The binder, a nanobody, covers a largely hydrophobic patch on a DUF4258 domain-containing protein from a Syntrophomonadaceae bacterium. The patch spans several β-strands and is bordered by the N-terminus, the end of a helix and loops carrying acidic residues.

Target sequence: MDIVVSQHAIKRYRKRTFSFDQSDQEVEALLANVVQKGQILSRRPGDVWELKYRDSYVVVDIDIDSDKVTVITFLGDQVYRRWAKKKEIMPRYVPRKVAR

Starting nanobody: EVQLVESGGGLVQPGGSLRLSCTTSTSVSKFDRTGWYRQAPGKQRELVASIYSSGSTNYADSMKGRFTISRDNARNTVFLEMNNLTTEDTAVYYCNAAVRLYSDIEADYWGQGTQVTVSS

The two are predicted to dock like this:
């Protein structure tokens, strides 16, 4: 399958890891690696899939007919994801320690 | 959106036959593997039969030539022909399809299931 990384996923990667010194191409390669070496965690509504590789979590769209996998977004690392699950009882801002 | 829809389940007497169908919303030839699983009450889901994109088939040992899996790519359909049915074949039968993303990574798609009941 061909792997495509969206600009949205690149933006989310930078925001959620605070990694602003990497090129688009470097971030694309890091996110594509989740598809190449990761594992499927779950299927989400809307025919999208959650994947993980090490501490990187992404959502992908699988287009079987066009033989294409698109990385739609970057969910964050394990620390960020645990914080986001708890934020229903917290203020709207992200804690400093989720920053790299 | 990929959907798998089973049909052909129902009530049948012991020794009888049924043919299950699974229609895919996308081209069935695009899957690396399609097949059938079943789950009887109180038991774990188990493999019944698989057909690979190559045309190779795999059957669980307990089916012993009673069941035949086939694929019709033009109709986007996978079939399970079940012969000489017994009460032990009573279960919900699920269609499954898998696509390989990379090397050892597969995305599995499941149908909602069709009930097969073998009873006098």
């Amino acid at each position: 399958m061909d792997i495509v990384v969206s600009q949205h996923a690149i933006k989310r990667y930078r925001k959620r890891t605070f990694s602003f010194d990497q090129s688009d191409q470097e971030v694309e390669a890091l996110l594509a690696n989740v598809v190449q070496k990761g594992q499927i965690l779950s299927r989400r509504p809307g025919d999208v899939w959650e994947l993980k590789y090490r501490d990187s979590y992404v959502v992908v769209d699988i287009d079987i007919d066009s033989d294409k996998v698109t990385v739609i977004t970057f969910l964050g690392d394990q620390v960020y994801r645990r914080w986001a699950k708890k934020k229903e009882i917290m203020p709207r801002y992200v804690p400093r320690k989720v920053a790299r | 959106e990929v959907q798998l829809v089973e049909s052909g389940g129902g009530l049948v007497q012991p020794g009888g036959s049924l043919r299950l169908s699974c229609t895919t919303s996308t081209s069935v030839s695009k899957f690396d593997r399609t097949g059938w699983y079943r789950q009887a009450p109180g038991k774990q889901r188990e493999l019944v039969a698989s057909i690979y994109s190559s045309g190779s088939t795999n059957y669980a040992d307990s089916m012993k030539g009673r069941f035949t899996i086939s694929r019709d790519n033009a109709r986007n359909t996978v079939f399970l022909e079940m012969n000489n049915l017994t009460t032990e074949d009573t279960a919900v039968y699920y269609c499954n399809a898998a696509v390989r993303l990379y090397s050892d990574i597969e995305a599995d798609y499941w149908g909602q299931g069709t009930q097969v009941t073998v009873s006098s």

Numbering is sequential along each chain, not an antibody scheme. All structures and binding changes here are computed, and none is measured in the lab. Each variant is compared with the parent sequence, meaning the best design up to that point.

## Variant 1: L101->I

Binding with L101->I is predicted to improve. In CDR3, leucine rests against target M1 and I62. Isoleucine keeps both, reaches target V69 and forms a backbone-to-backbone hydrogen bond with M1, so its branching probably fits this hydrophobic pocket better. Binder Y102 also picks up target I3, and binder E1 bonds to the target's G46 backbone. This becomes the parent sequence.

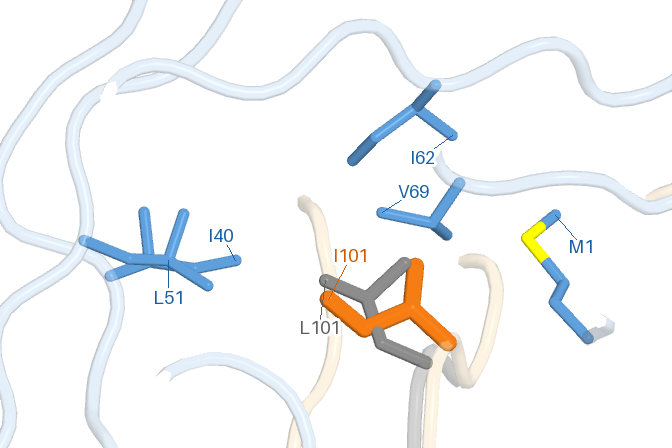
L101->I with target M1, I40, L51, I62 and V69, showing the old side chain in gray, the new one in orange and target residues in blue. The close-ups each come from a single predicted structure, whose polar contacts are dashed; the text follows the consensus of the predictions, so the two can differ.

## Variant 2: K30->Y

K30->Y is predicted to make the nanobody bind far worse. The CDR1 lysine lies against target I64, but with tyrosine the complex has no reliable placement, so there are no new contacts to read. A flexible, positive side chain may suit this acidic loop better than a rigid ring. The mutation is dropped.

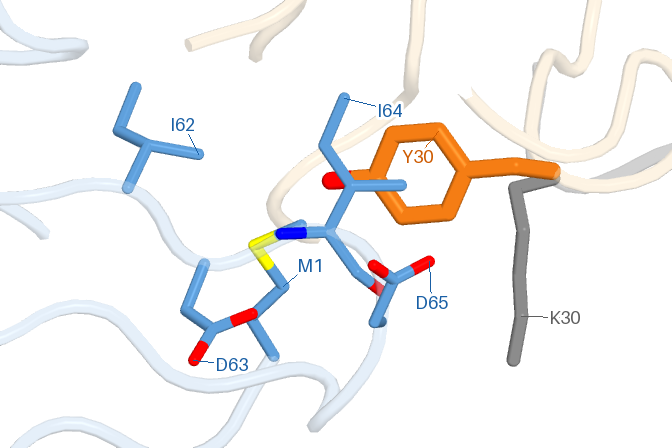
K30->Y, overlaid on the parent's pose, with target M1, I62, D63, I64 and D65.

## Variant 3: A107->L

For binding to the target, A107->L is predicted to be harmful. The CDR3 alanine sits on target W49, and leucine adds target I62. New contacts appear elsewhere, including a salt bridge from binder K30 to target D67, but the backbone bonds from binder V2 to target R43 and binder I101 to target M1 disappear. The extra bulk may shift the nanobody out of register, and alanine stays.

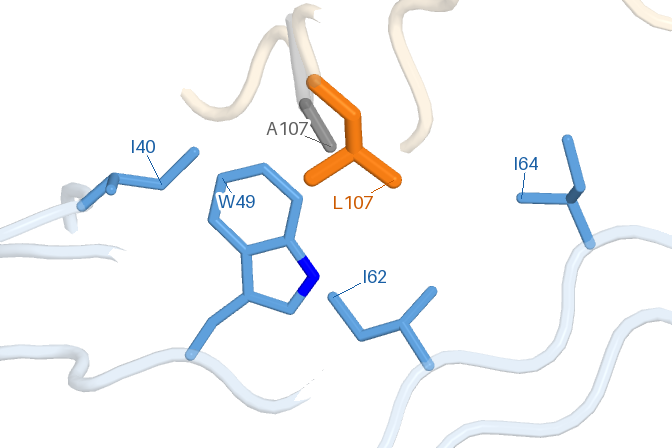
A107->L with target I40, W49, I62 and I64.

## Variant 4: I101->F

If you make I101->F, predicted binding stays about the same. Phenylalanine keeps target I62 and V69 and gains V35, while giving up M1. Binder Y102 takes over contact with target M1, including a bond to its backbone, though binder V2 loses its bond to target R43. The pocket seems to accept a ring, with gains and losses cancelling. The parent sequence keeps isoleucine.

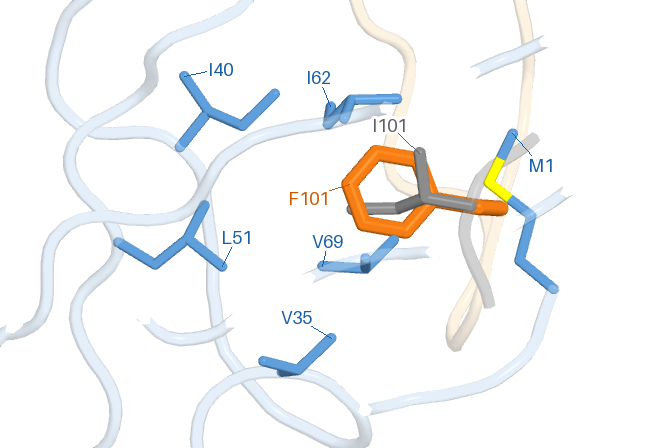
I101->F with target M1, V35, I40, L51, I62 and V69.

## Variant 5: I101->F, I105->D, Y109->W

Binding with I101->F, I105->D and Y109->W together is predicted to worsen sharply, and no trustworthy pose emerges. In the parent's CDR3, I105 lies along target K37, G38 and I40, while Y109 covers target R43, W49 and I64. Since F101 is tolerated alone, suspicion falls on the other mutations or the combination. A charge against target I40 is a plausible cost. None is kept.

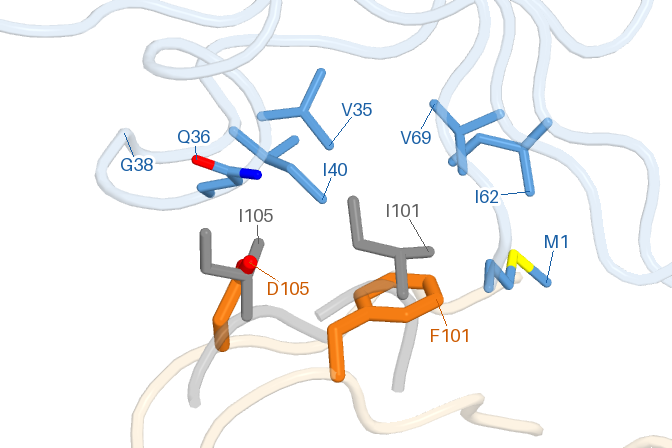
I101->F and I105->D, overlaid on the parent's pose, with target M1, V35, Q36, G38, I40, I62 and V69.

## Variant 6: F31->S, E106->D, Y109->D

F31->S, E106->D and Y109->D give a nanobody expected to bind much more weakly, with no dependable docking. In the parent, F31 in CDR1 and Y109 both contact target I64, while E106 in CDR3 only grazes target I40. Replacing the aromatic rings with small polar groups probably strips away hydrophobic cover, though this variant cannot apportion the blame. All are discarded.

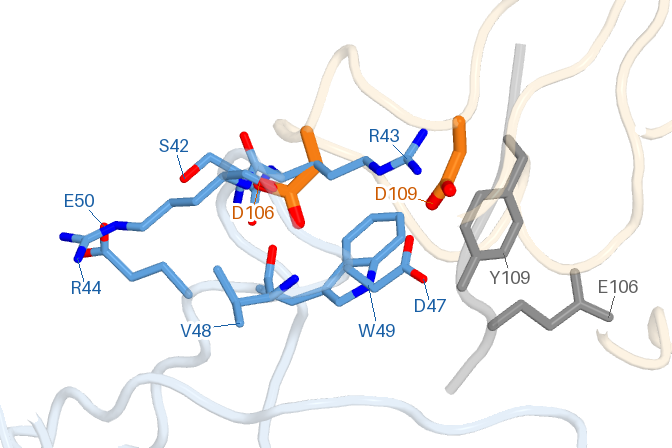
Y109->D and E106->D, overlaid on the parent's pose, with target S42, R43, R44, D47, V48, W49 and E50.

## Variant 7: Y102->Q, I105->V

Pairing Y102->Q with I105->V is predicted to benefit binding. Glutamine keeps the tyrosine's contacts with target I3 and Q36, adds V35 and hydrogen bonds to the M1 backbone. Valine holds target I40 but releases K37 and G38, and binder E1 loses its bond to target G46. Slimmer side chains may settle CDR3 more comfortably beside the helix end, but neither mutation can be credited alone. Both enter the parent sequence.

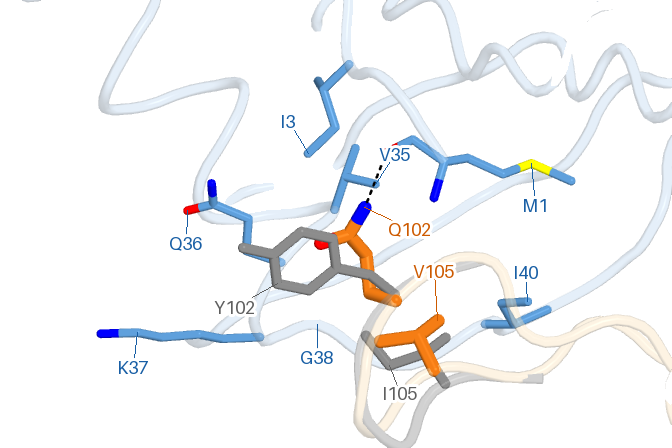
Y102->Q and I105->V with target M1, I3, V35, Q36, K37, G38 and I40.

## Variant 8: F31->W, V105->I

If you make F31->W and V105->I, predicted binding drops steeply. Tryptophan touches target I64 as phenylalanine does, and isoleucine adds target G38 to I40. Binder T26 trades its hydrogen bond to target D65 for contact with I64, while binder Y109 gains a bond to target W49. These shifts hardly explain so large a fall. Earlier parents carry I105, making the bulky tryptophan the likelier but unproven cause. Neither is kept.

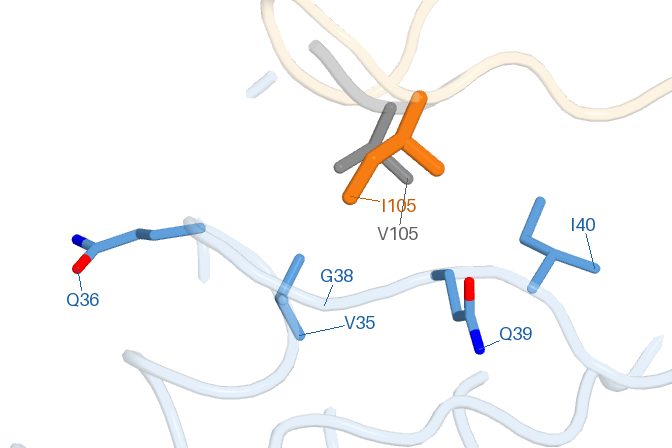
V105->I with target V35, Q36, G38, Q39 and I40.

## Variant 9: I101->M, A107->F, Y109->W

Modelled binding worsens with I101->M, A107->F and Y109->W. F107 spreads beyond target W49 to I40, L51, V60 and I62, and W109 exchanges target R43 for I62 and a hydrogen bond to D47. M101 reaches target I3 and V35 but loses I62 and the M1 backbone bond. Despite new bonds elsewhere, binder Q102 loses its bond to target M1, and binder V2 its bond to target R43. As with A107->L, added bulk may displace useful backbone interactions. The parent sequence stands.

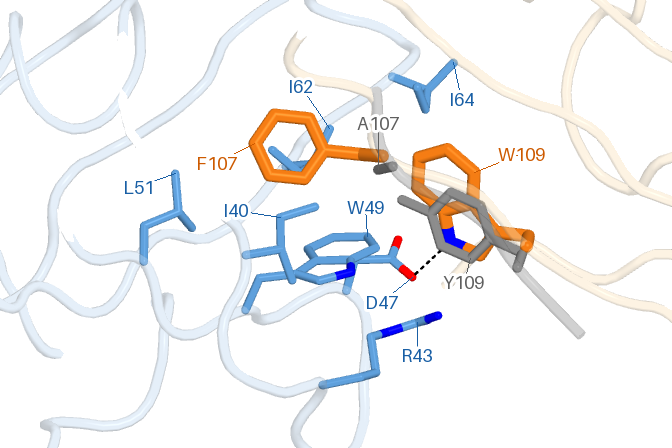
Y109->W and A107->F with target I40, R43, D47, W49, L51, I62 and I64.

## Variant 10: Y109->D

Y109->D by itself is predicted to make binding far worse, leaving no credible pose. The tyrosine ring lies against target R43, W49 and I64. Aspartate is probably too short and polar to cover that surface, and it brings negative charge near target D47. This mutation alone could account for the result of variant 6. Tyrosine stays.

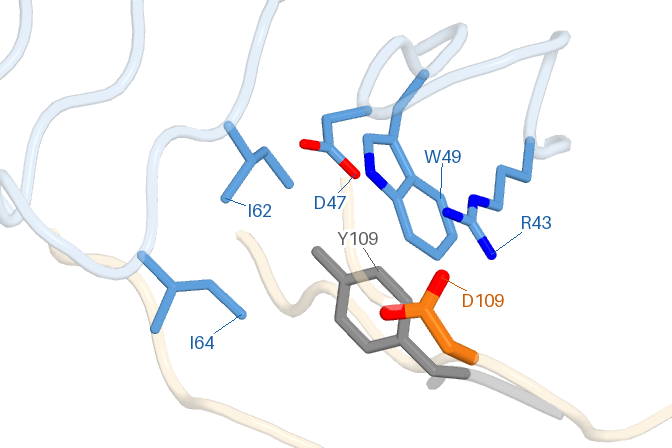
Y109->D, overlaid on the parent's pose, with target R43, D47, W49, I62 and I64.

## Variant 11: T26->R, Y52->S, R100->K

For predicted binding, the combination of T26->R, Y52->S and R100->K is beneficial. In CDR1, arginine replaces threonine's hydrogen bond to target D65 with a salt bridge and leans on target I64. Binder K30 gains a bond to the D65 backbone, while it and Y109 leave I64. Position 52 in CDR2 has no lasting target contact either way, and position 100 in CDR3 only brushes target M1. Charge pairing is the likeliest explanation, although R26 is not tested alone. All three carry forward.

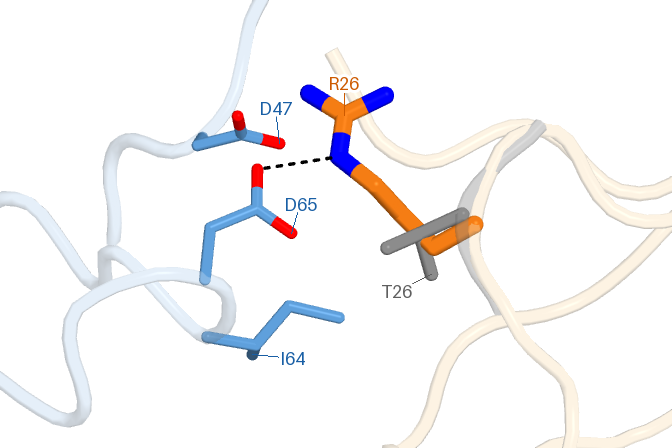
T26->R with target D47, I64 and D65.

## Variant 12: R26->Y

If you make R26->Y, predicted binding goes down. Tyrosine still touches target I64 and hydrogen bonds to both the side chain and backbone of D65, but the salt bridge is gone. So is binder K30's bond to that backbone. Neutral hydrogen bonds seem a poor substitute for positive charge here, and arginine stays.

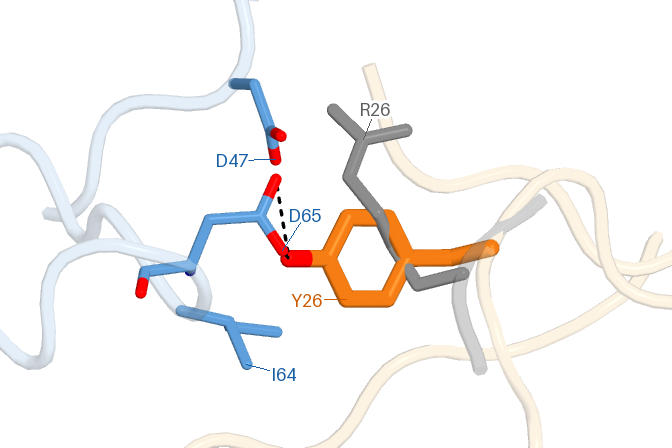
R26->Y with target D47, I64 and D65.

## Variant 13: Y109->E

Binding with Y109->E is expected to worsen greatly, and the nanobody has no reliable placement. In this parent the tyrosine rests on target R43 and W49. Glutamate reaches farther than aspartate and could in principle pair with R43, yet fares similarly, suggesting that this spot needs a ring's flat face. The mutation is dropped.

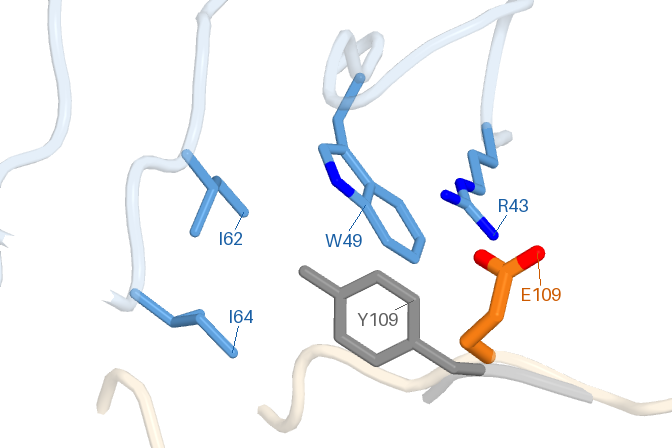
Y109->E, overlaid on the parent's pose, with target R43, W49, I62 and I64.

## Variant 14: Q102->L, V105->T

Q102->L and V105->T together are predicted to make the nanobody bind far worse. Leucine keeps target I3 and Q36 but loses V35 and the bond to the M1 backbone, which its side chain cannot make. Threonine stays on target I40 and gains a bond to the G38 backbone. The pair may put polarity in the wrong places, removing it near M1 and adding it beside I40, but the effects are not separated. Neither is kept.

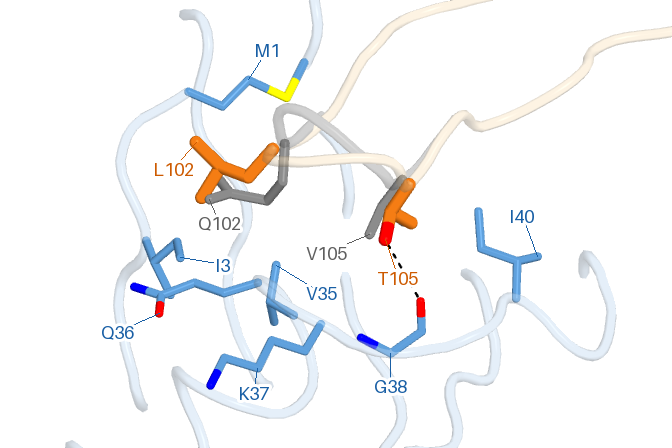
Q102->L and V105->T with target M1, I3, V35, Q36, K37, G38 and I40.

## Variant 15: I101->Y, D108->E

Combining I101->Y and D108->E is predicted to be very harmful, with no convincing pose. The parent's I101 nestles among target M1, I62 and V69, whereas D108 in CDR3 only skims target W49. Phenylalanine is tolerated at 101 in an earlier parent, so burying tyrosine's hydroxyl is a reasonable suspect, though E108 may contribute. Both are discarded.

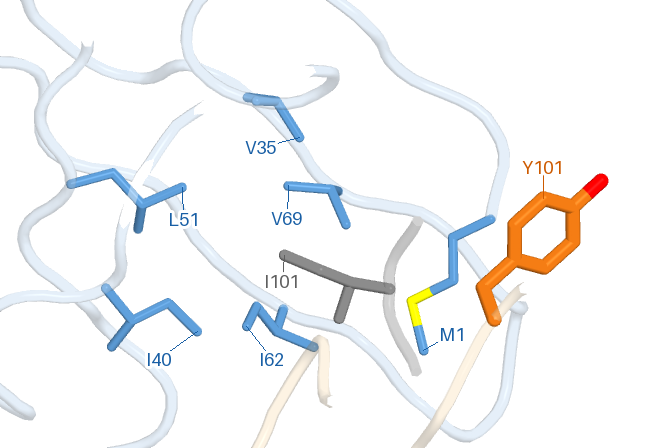
I101->Y, overlaid on the parent's pose, with target M1, V35, I40, L51, I62 and V69.

## Variant 16: V105->Y

If you make V105->Y, modelled binding falls. Tyrosine keeps target I40, adds G38 and bonds to the V35 backbone, while binder R26 gains a salt bridge to target D47. However, binder I101 loses target V69 and M1, including its backbone bond. The large ring appears to lever CDR3 away from the pocket, so valine stays.

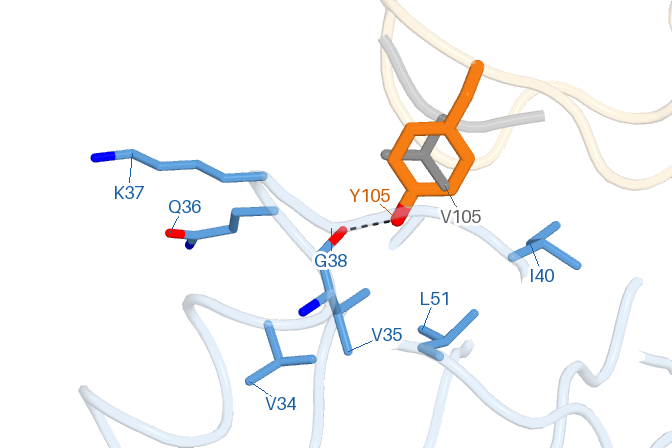
V105->Y with target V34, V35, Q36, K37, G38, I40 and L51.

## Variant 17: D32->S, D108->Q

Predicted binding holds about level with D32->S and D108->Q. Position 32 in CDR1 makes no persistent target contact before or after, and position 108 still only grazes target W49. Binder R26 gains some packing against target D65, while binder K30 loses its bond to that backbone. These acids seem too peripheral to matter much, and the parent sequence is unchanged.

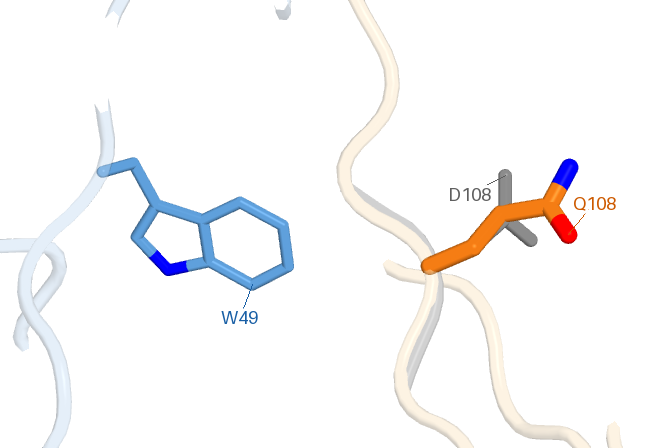
D108->Q with target W49.

## The best design and what the target wants

The best design is variant 11, which carries T26->R, Y52->S, R100->K, L101->I, Y102->Q and I105->V. Its interface is modelled with confidence, and it is predicted to bind far better than the starting nanobody.

Final sequence: EVQLVESGGGLVQPGGSLRLSCTTSRSVSKFDRTGWYRQAPGKQRELVASISSSGSTNYADSMKGRFTISRDNARNTVFLEMNNLTTEDTAVYYCNAAVKIQSDVEADYWGQGTQVTVSS

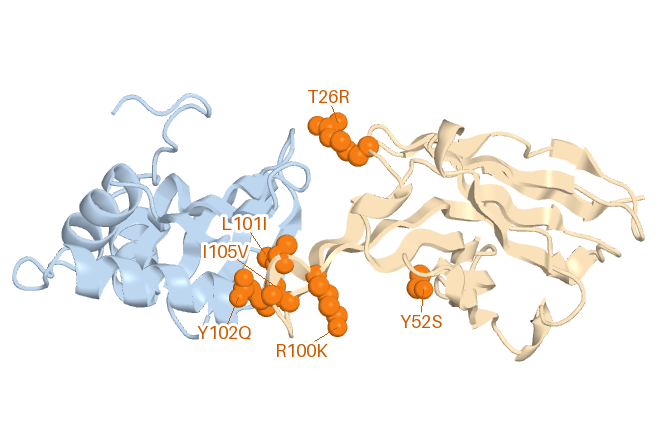
The whole final complex, with the target in pale blue, the binder in pale orange and side chains that differ from the start as orange spheres.

The predictions favor a compact, mostly hydrophobic CDR3. Binder position 101 wants a nonpolar side chain among target M1, I62 and V69, with isoleucine preferred to leucine and phenylalanine about equal to isoleucine. Glutamine at 102, bonding to the target's M1 backbone, and valine at 105, on target I40, are favored as a pair. Keep binder A107 small against target W49, and keep the ring of binder Y109 on target R43 and W49.

At the target's I64 and D65 loop, the predictions favor positive side chains at binder positions 26 and 30, with binder F31 and V99 covering I64. Framework residue V2 adds backbone bonds to target R43 and D47. Binder positions 32, 52, 100 and 108 contribute little direct contact.

Avoid acids at binder position 109, tyrosine at 26, 30 or 105, and extra bulk at 107. Be wary of polar groups at 101 and 105 and of tryptophan at 31, though that evidence comes from combined mutations. On this target, extra contacts tend not to help predicted binding when they come at the cost of the bonds to the M1 backbone.